# Reading an antibody interface on a bacterial head-tail adaptor protein

The surface this binder covers on its target, a bacterial head-tail adaptor protein, consists of β-strands and neighbouring loops, with aromatic, aliphatic and charged side chains close together. All structures and binding effects described here are computed, not measured.

Target: MPAFSGALDLLFADPNLAQEAWHRDSEGQFTRIRIIMRRNDDVTTFGAARLVSETLRFDVRVSELPAPRPDEQILLGEETFLIQGEPIRDRERLIWTIEAAPA

Starting antibody Fv: VH: QVQLQESGPGLVKPSQTLSLSCTVSGGSISSGGNYWSWIRQYPGKGLEWIGYIINSGRTKYNPSLKSRITISQHTSENQFSLKLNSVTVADTAVYYCARRTYPPRPRDAREIWGQGTMVTVSS VL: QSVLTQPPSASGSPGQSVTISCTGTSSDVGELILFSWYQHHPGKAPKLIISENKYRPSGVPDRFSGSKSGNTASLTVSGLQAEDEAEYYCSSYSPSDAYVFGGGTKLTVL

Folding the sequences together gives this model.
């Protein structure tokens, strides 16, 4: 499994694929995270290039964010988003897939 | 309707401990999602945040005052309190208590403030 | 610790727009600096009108708007009305500085 986690770390370190954001928990504590943006269709979107009026779907490493919960905040640039529903963790417990809507 | 009322002495001598209570009516201090807060306003000047307590008992204090502050909840009286140790003339202010909510959605934030109580620190 | 600087006064005529600035000294990363604005009429408690930089709590008229750029927040009151005459305070929250208030701006409606 070291090869998978090492490759994953390289993806999240790539500034063309991942971008910096902040998670704010229900008690107001900030955690710096790196996210890889996804779309609901087949078109891949780099960073936050899409207008932020829509629900976002993104990946974040479990190692950076162990316990995200519904309704916690994601701060991306000057915009605040709220986690919608339960985050989905992959079978290997390496990645959260999170949907978030504008606050 | 939730209402907050400050109470305590209006005059305190230097080096003593300032003790204030905030009585909550029309709601419960045990309700989640509330930051039971103390704020003060200097004569003719701006506001200064002192700190808060939440229903679990966890507190957060102004770093500049942290060593002198204790905020406590008193659930049976539906009150929360402020103690400020070793006061000086610089602690003369109007002291407010407030219920501040910070729900996940910032548009749902609500604040209810008490009327304030004047505390003078003088020998 | 962090200081928030506001102009001591501002003025405008009915129907105009007025912008009040609030500049801080926090060293926290900009995304972590969250500004709020309060309206304070004499004899009343302060009223929260802008939360977390730009969000209006329910019941606040949409002619009040907030924005942030770095360590500077702006409150804009458009369509100025007589009842907008009040003192306006900014405040900020950040992890390093906690909550800080500005000195207030007295808004006069001419």
């Amino acid at each position: 499994m070291p090869a998978f986690s090492g490759a994953l770390d390289l993806l999240f370190a790539d500034p063309n694929l991942a971008q910096e954001a902040w998670h704010r928990d229900s008690e107001g504590q900030f955690t710096r995270i790196r996210i890889i943006m996804r779309r609901n269709d087949d078109v891949t979107t780099f960073g936050a290039a899409r207008l932020v009026s829509e629900t976002l779907r993104f990946d974040v490493r479990v190692s950076e964010l162990p316990a995200p919960r519904p309704d916690e905040q994601i701060l991306l640039g000057e915009e605040t988003f709220l986690i919608q529903g339960e985050p989905i963790r992959d079978r290997e417990r390496l990645i959260w897939t999170i949907e978030a809507a504008p606050a | 309707q939730v209402q907050l009322q400050e109470s305590g002495p209006g005059l305190v001598k230097p080096s003593q401990t300032l003790s204030l209570s905030c009585t909550v009516s029309g709601g419960s201090i045990s309700s989640g999602g509330n930051y039971w807060s103390w704020i003060r306003q200097y004569p003719g000047k701006g506001l200064e945040w002192i700190g808060y307590i939440i229903n679990s008992g966890r507190t957060k204090y102004n770093p500049s005052l942290k060593s002198r502050i204790t905020i406590s909840q008193h659930t049976s009286e539906n009150q929360f309190s402020l103690k400020l140790n070793s006061v000086t003339v610089a602690d003369t202010a109007v002291y407010y208590c407030a219920r501040r909510t910070y729900p996940p959605r910032p548009r749902d934030a609500r604040e209810i403030w008490g009327q304030g109580t004047m505390v003078t620190v003088s020998s | 610790q962090s200081v928030l600087t506001q102009p001591p006064s501002a003025s405008g005529s009915p129907g105009q727009s007025v912008t009040i600035s609030c500049t801080g000294t926090s060293s926290d990363v900009g995304e972590l600096i969250l500004f709020s604005w309060y309206q304070h009429h004499p004899g009343k408690a302060p009223k929260l009108i802008i939360s977390e930089n730009k969000y209006r709590p329910s019941g606040v008229p949409d002619r009040f708007s907030g924005s942030k750029s770095g360590n500077t927040a702006s409150l804009t009151v458009s369509g100025l009305q007589a009842e907008d005459e009040a003192e306006y305070y900014c405040s900020s929250y950040s992890p390093s500085d906690a909550y800080v208030f500005g000195g207030g701006t007295k808004l006069t409606v001419l």

HC and LC mark the binder's heavy and light chains, each numbered sequentially rather than by an antibody scheme. Every mutant is made from, and compared with, the best design so far, called the incumbent.

## Mutant 1

Q: Does HC Y35->H with LC E52->M gain or lose affinity?

A: It is predicted to lose a great deal. In the starting design, HC Y35 (CDR-H1) only grazes target E27, while LC E52 (CDR-L2) forms a salt bridge with target R24 and a hydrogen bond to Q73. The mutant has no reliable pose. Methionine cannot replace that charge pairing, a plausible cause, though the histidine may contribute.

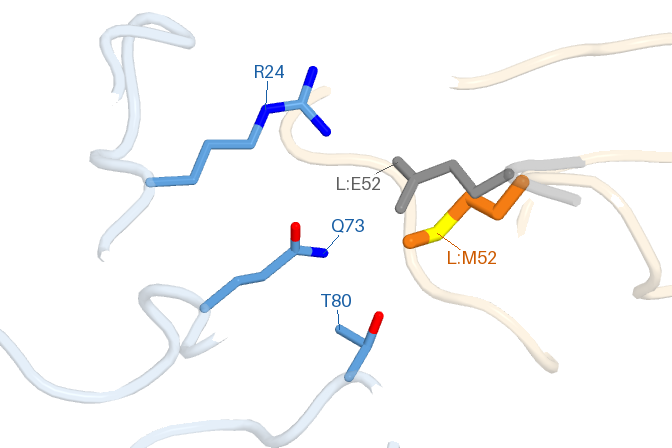
LC E52->M near target R24, Q73 and T80, with the old side chain gray, the new one orange and target residues blue. Only one of the repeated predictions is pictured each time, with dashes for its possible hydrogen bonds; the description keeps to bonds found in a majority of the models.

## Mutant 2

Q: Pick the word for binding with HC I54->F: stronger or weaker?

A: Stronger, by prediction. HC I54 (CDR-H2) has no lasting target contact, whereas phenylalanine rests against target E27. HC Y35 also gains a hydrogen bond to that residue's backbone, and HC R58 gains packing and a hydrogen bond with target Q29. The ring may help seat this loop. This mutant becomes the incumbent.

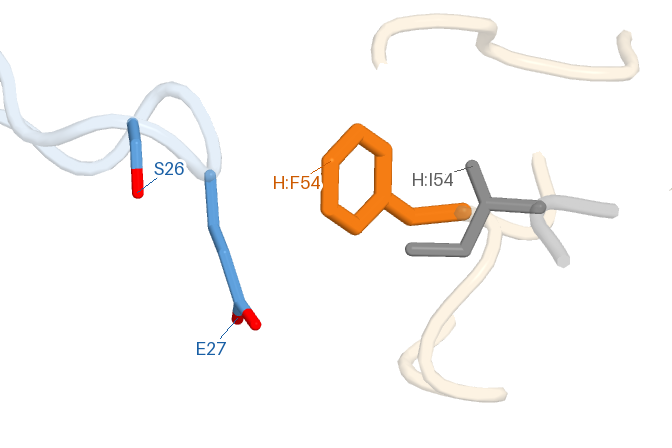
HC I54->F beside target S26 and E27.

## Mutant 3

Q: Can I order HC Y35->W with HC S56->R without worrying about losing binding?

A: No, predicted binding drops. HC Y35 hydrogen-bonds to the backbone of target E27 and G28; tryptophan merely lies against G28. HC S56 (CDR-H2) hydrogen-bonds to target E27, which arginine hardly reaches despite its complementary charge. HC R58 also loses its hydrogen bond to target Q29. Well-placed hydroxyls seem more useful here than bulk.

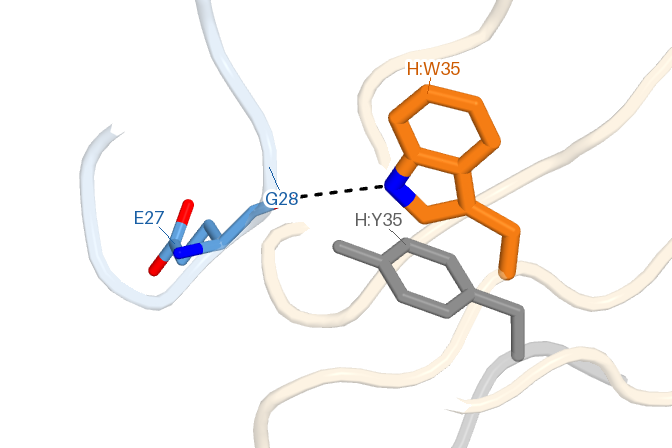
HC Y35->W beside target E27 and G28.

## Mutant 4

Q: Claim: HC R58->S with LC Y93->H binds better than the incumbent. Agree or disagree?

A: Disagree; it is modelled as far worse. HC R58 (CDR-H2) forms a salt bridge with target E27, hydrogen-bonds to its backbone and to Q29, and packs against both. LC Y93 (CDR-L3) leans on target F30. The mutant's placement is uncertain, but serine lacks arginine's reach and charge, and histidine offers a smaller, more polar ring.

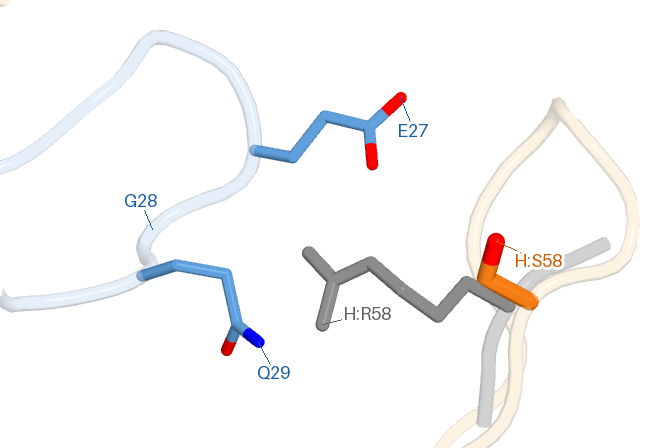
HC R58->S laid onto the earlier design's pose, with target E27, G28 and Q29.

## Mutant 5

Q: How does binding shift, if at all, with LC L32->R and LC K54->F?

A: The prediction shifts sharply downward. LC L32 (CDR-L1) nestles against target W22, F30 and L75, and LC K54 (CDR-L2) forms a salt bridge with target E79. No dependable pose emerges. Putting charge on a hydrophobic patch and removing it from an ion pair could each do harm.

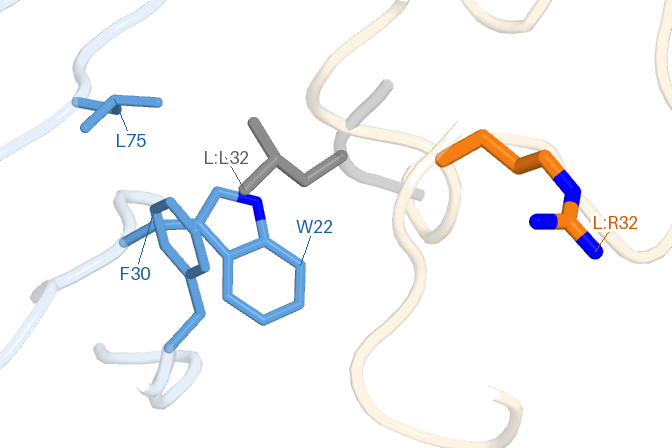
LC L32->R at target W22, F30 and L75.

## Mutant 6

Q: Up, down or flat: what do HC R105->V and LC N53->R do to binding?

A: Down, as computed. HC R105 (CDR-H3) lies along target L82 and A103, while the shorter valine just brushes L82. LC N53 (CDR-L2) hydrogen-bonds to target E78; arginine instead packs against E78 and bonds to T80 and the G77 backbone. LC Y55 loses its hydrogen bond to the target T80 backbone. The new contacts apparently fail to repay the losses.

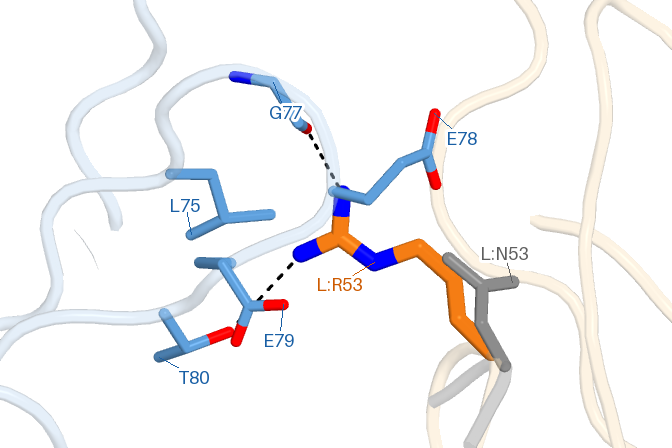
LC N53->R among target G77, E78, E79 and T80.

## Mutant 7

Q: Does HC Y35->N gain or lose affinity relative to the incumbent?

A: It loses predicted affinity. Tyrosine's hydrogen bonds to the backbone of target E27 and G28 disappear, and asparagine keeps no stable contact, although LC K68 in the framework gains packing on target E78. This lone swap suggests that polarity needs enough reach to be useful here.

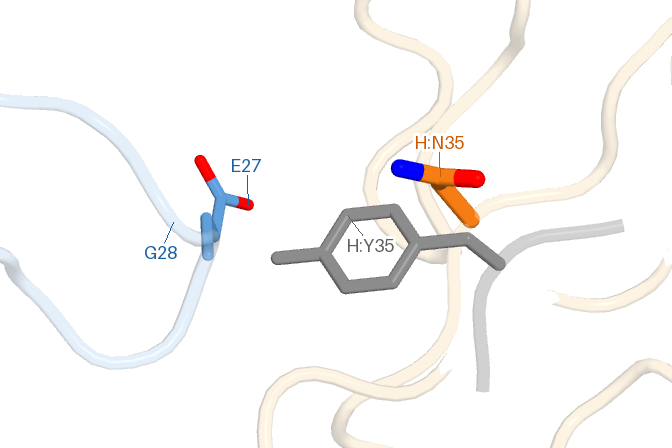
HC Y35->N near target E27 and G28.

## Mutant 8

Q: Is binding stronger or weaker with HC S56->V and HC R105->L?

A: Much weaker, the model says. Valine lacks the hydroxyl that HC S56 offers target E27, and leucine shortens the side chain lying across target L82 and A103. The complex cannot be placed with confidence. Leucine might seem suited to those nonpolar partners, but this pairing hides its individual effect.

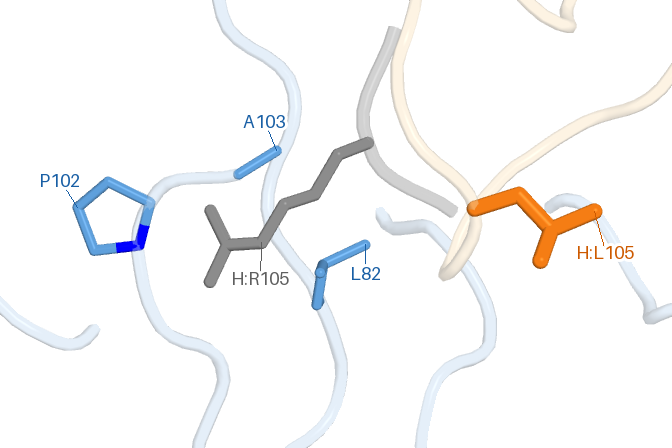
HC R105->L laid onto the earlier design's pose, with target L82, P102 and A103.

## Mutant 9

Q: Is it safe for binding to order HC F54->I with HC Y102->F?

A: No, binding is expected to fall steeply. In the incumbent, HC F54 contacts target E27 and HC Y102 (CDR-H3) packs against target R24. The mutant yields no trustworthy pose. Restoring isoleucine undoes the earlier gain, but these contacts do not explain so large a fall.

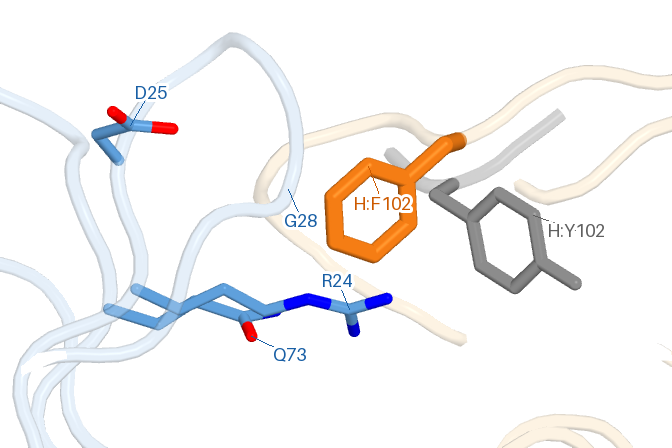
HC Y102->F near target R24, D25, G28 and Q73.

## Mutant 10

Q: Claim: LC Y93->D with LC P95->I makes a better binder. Agree or disagree?

A: Disagree; predicted binding is far worse. LC Y93 meets target F30, and LC P95, also in CDR-L3, meets both W22 and F30. The mutant's pose is unresolved. Aspartate is a poor partner for an aromatic face, and removing proline may loosen the loop.

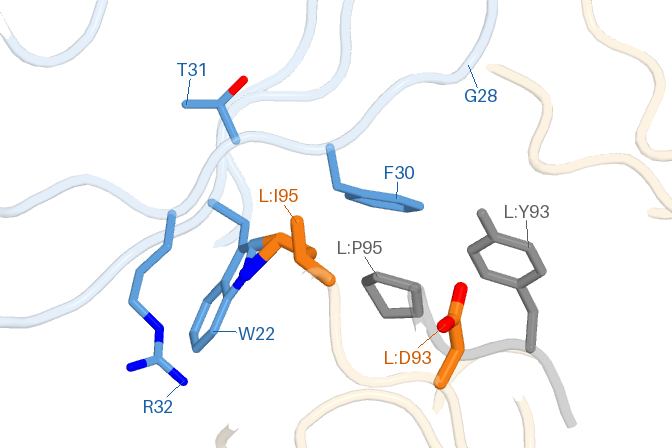
LC P95->I and LC Y93->D near target W22, G28 and F30.

## Mutant 11

Q: Which way, if any, does binding move with LC L32->R and LC Y55->R?

A: Far downward, by computation. LC L32 again gives up its nonpolar fit to target W22, F30 and L75. LC Y55 (CDR-L2) had packed on target T80 and hydrogen-bonded to its backbone. No convincing pose results. Both mutants carrying LC R32 fare badly, which casts suspicion on it without isolating it.

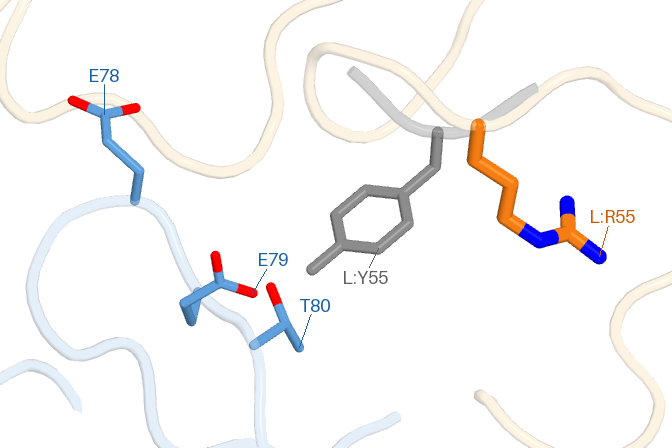
LC Y55->R laid onto the earlier design's pose, with target E78, E79 and T80.

## Mutant 12

Q: Up, down or flat for binding with HC S56->N and LC Y93->Q?

A: Down, in the model. HC N56 scarcely meets target E27, where serine made a hydrogen bond. LC Q93 trades tyrosine's packing on target F30 for a hydrogen bond to R24. HC R58 loses its bond to target Q29, and HC P106 its packing on T80. The new polar contact seems insufficient compensation.

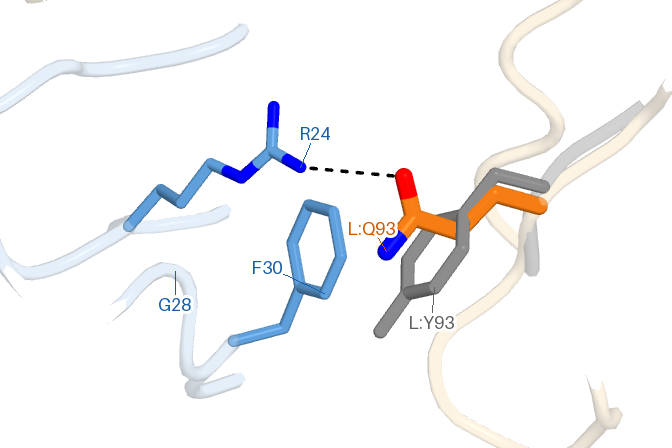
LC Y93->Q near target R24, G28 and F30.

## Mutant 13

Q: Is affinity gained or lost with HC F54->D and HC R105->F?

A: Much is predicted to be lost. HC F54 had rested on target E27, and HC R105 on target L82 and A103; the mutant has no credible pose. Aspartate could repel the nearby glutamate, while a rigid ring may fit poorly where flexible arginine lay.

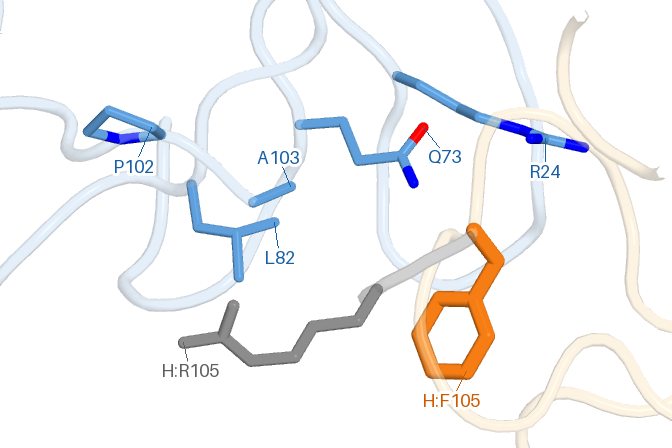
HC R105->F laid onto the earlier design's pose, near target L82, P102 and A103.

## Mutant 14

Q: Stronger or weaker: how does HC T101->S with LC L32->I bind?

A: Stronger, as modelled. Neither residue at HC 101 (CDR-H3) holds a target contact, and LC I32 keeps leucine's partners, target W22, F30 and L75. LC E31 gains packing on target W22, while LC P95 loses it; HC Y102 and HC P106 lose packing on target R24 and T80, respectively. The contacts leave the gain unexplained. Both swaps enter the incumbent.

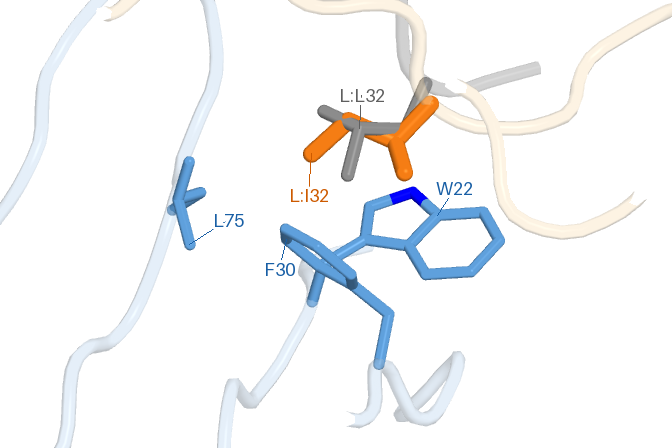
LC L32->I at target W22, F30 and L75.

## Mutant 15

Q: Can I order HC Y102->S with LC I32->V and count on keeping binding?

A: No, a large drop is predicted. HC S102 hydrogen-bonds to target R24, which tyrosine only skimmed, but LC V32 loses touch with target W22, F30 and L75. LC I33 gains packing on target W22 and HC P106 on T80, while LC E31, LC P95 and HC P104 lose theirs on target W22, F30 and D71, respectively. Poorer coverage of the hydrophobic patch may be responsible.

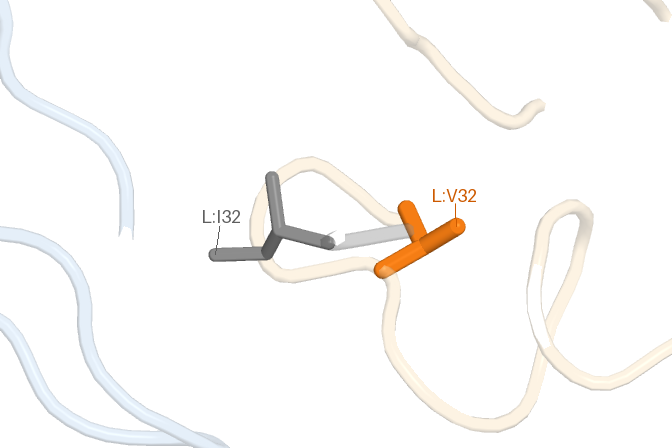
LC I32->V with the old binder laid onto the new pose, and no target residue close enough to draw.

## Mutant 16

Q: Claim: HC Y102->R binds better than the incumbent. Agree or disagree?

A: Disagree; the prediction is about equal. Tyrosine makes only glancing contact with target R24, and arginine has no persistent partner. In this background there seems to be little to lose. The incumbent keeps its tyrosine.

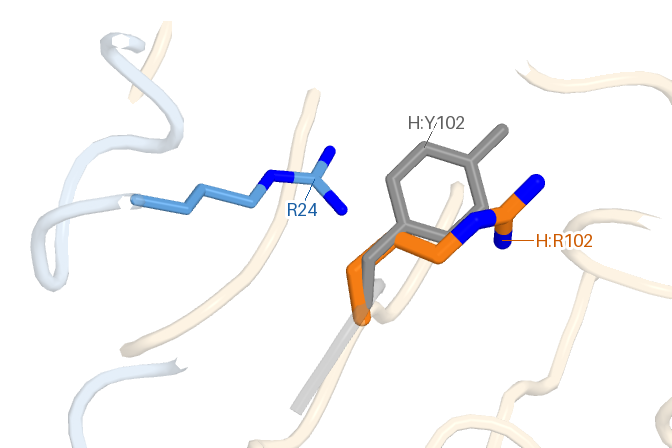
HC Y102->R near target R24.

## Mutant 17

Q: How does binding respond to HC F54->T with LC L34->N?

A: It shifts far downward in the prediction. HC F54 had packed against target E27, and LC L34 (CDR-L1) against target F30 and L75. The mutant cannot be positioned reliably. A polar amide on that hydrophobic patch is a plausible liability, though neither swap is tested alone.

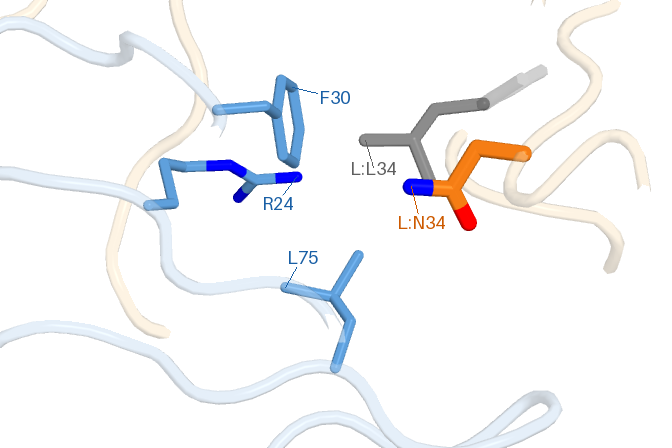
LC L34->N near target R24, F30 and L75.

## Mutant 18

Q: Up, down or flat: how do HC F54->S and LC E31->Q affect binding?

A: Up, by prediction. HC F54 had contacted target E27, and LC E31 (CDR-L1) target W22; neither replacement keeps a steady contact. HC Y102 now packs against target E27 and G28 and hydrogen-bonds to the E27 backbone. HC Y35 and HC R58 lose their bonds to that backbone, and HC P104 leaves target D71. Serine may make room for this rearrangement, but credit belongs to the pair, and both swaps are kept.

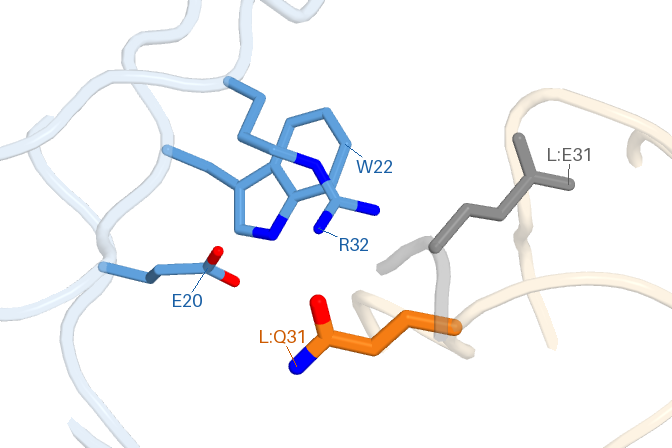
LC E31->Q near target E20, W22 and R32.

## The resulting design

Mutant 18 is the overall best, with a confidently modelled interface and far better predicted binding than the start. It carries HC I54->S (by way of phenylalanine), HC T101->S, LC E31->Q and LC L32->I.

Final sequence: VH: QVQLQESGPGLVKPSQTLSLSCTVSGGSISSGGNYWSWIRQYPGKGLEWIGYISNSGRTKYNPSLKSRITISQHTSENQFSLKLNSVTVADTAVYYCARRSYPPRPRDAREIWGQGTMVTVSS VL: QSVLTQPPSASGSPGQSVTISCTGTSSDVGQIILFSWYQHHPGKAPKLIISENKYRPSGVPDRFSGSKSGNTASLTVSGLQAEDEAEYYCSSYSPSDAYVFGGGTKLTVL

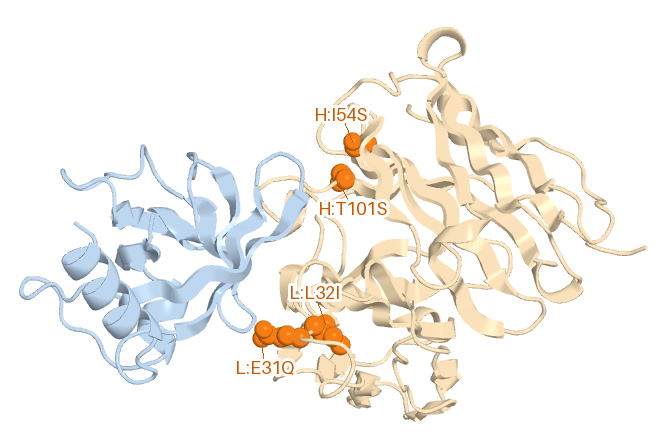
The final complex, with the target pale blue, the binder pale orange and side chains that differ from the start as orange spheres.

## What this target wants

The predictions favor nonpolar cover for target W22, F30 and L75, supplied in the final design by LC I33, L34, Y93 and P95. LC 32 does best as isoleucine or leucine, although it has no steady contact in the final model.

They also favor matched charges: acidic LC E52 opposite target R24, and basic LC K54 opposite target E79. LC N53, Y55 and K68 add hydrogen bonds along target E78 to T80.

Around target E27 to Q29, the preferred side chains are long ones: tyrosines at HC 35 and 102, which reach the backbone, and HC R58, which ends up packing on Q29. HC Y102 was replaceable by arginine before it took this role. HC P104, R105 and P106 cover target Q73, T80, L82 and A103. HC 54 depends on context, since both phenylalanine and serine appear in improvements.

The predictions argue against shortening HC Y35. More tentatively, because the evidence comes from paired swaps, they discourage charged or polar groups on the hydrophobic patch, valine at LC 32, breaking the salt bridges, and replacing HC S56, R58 or R105.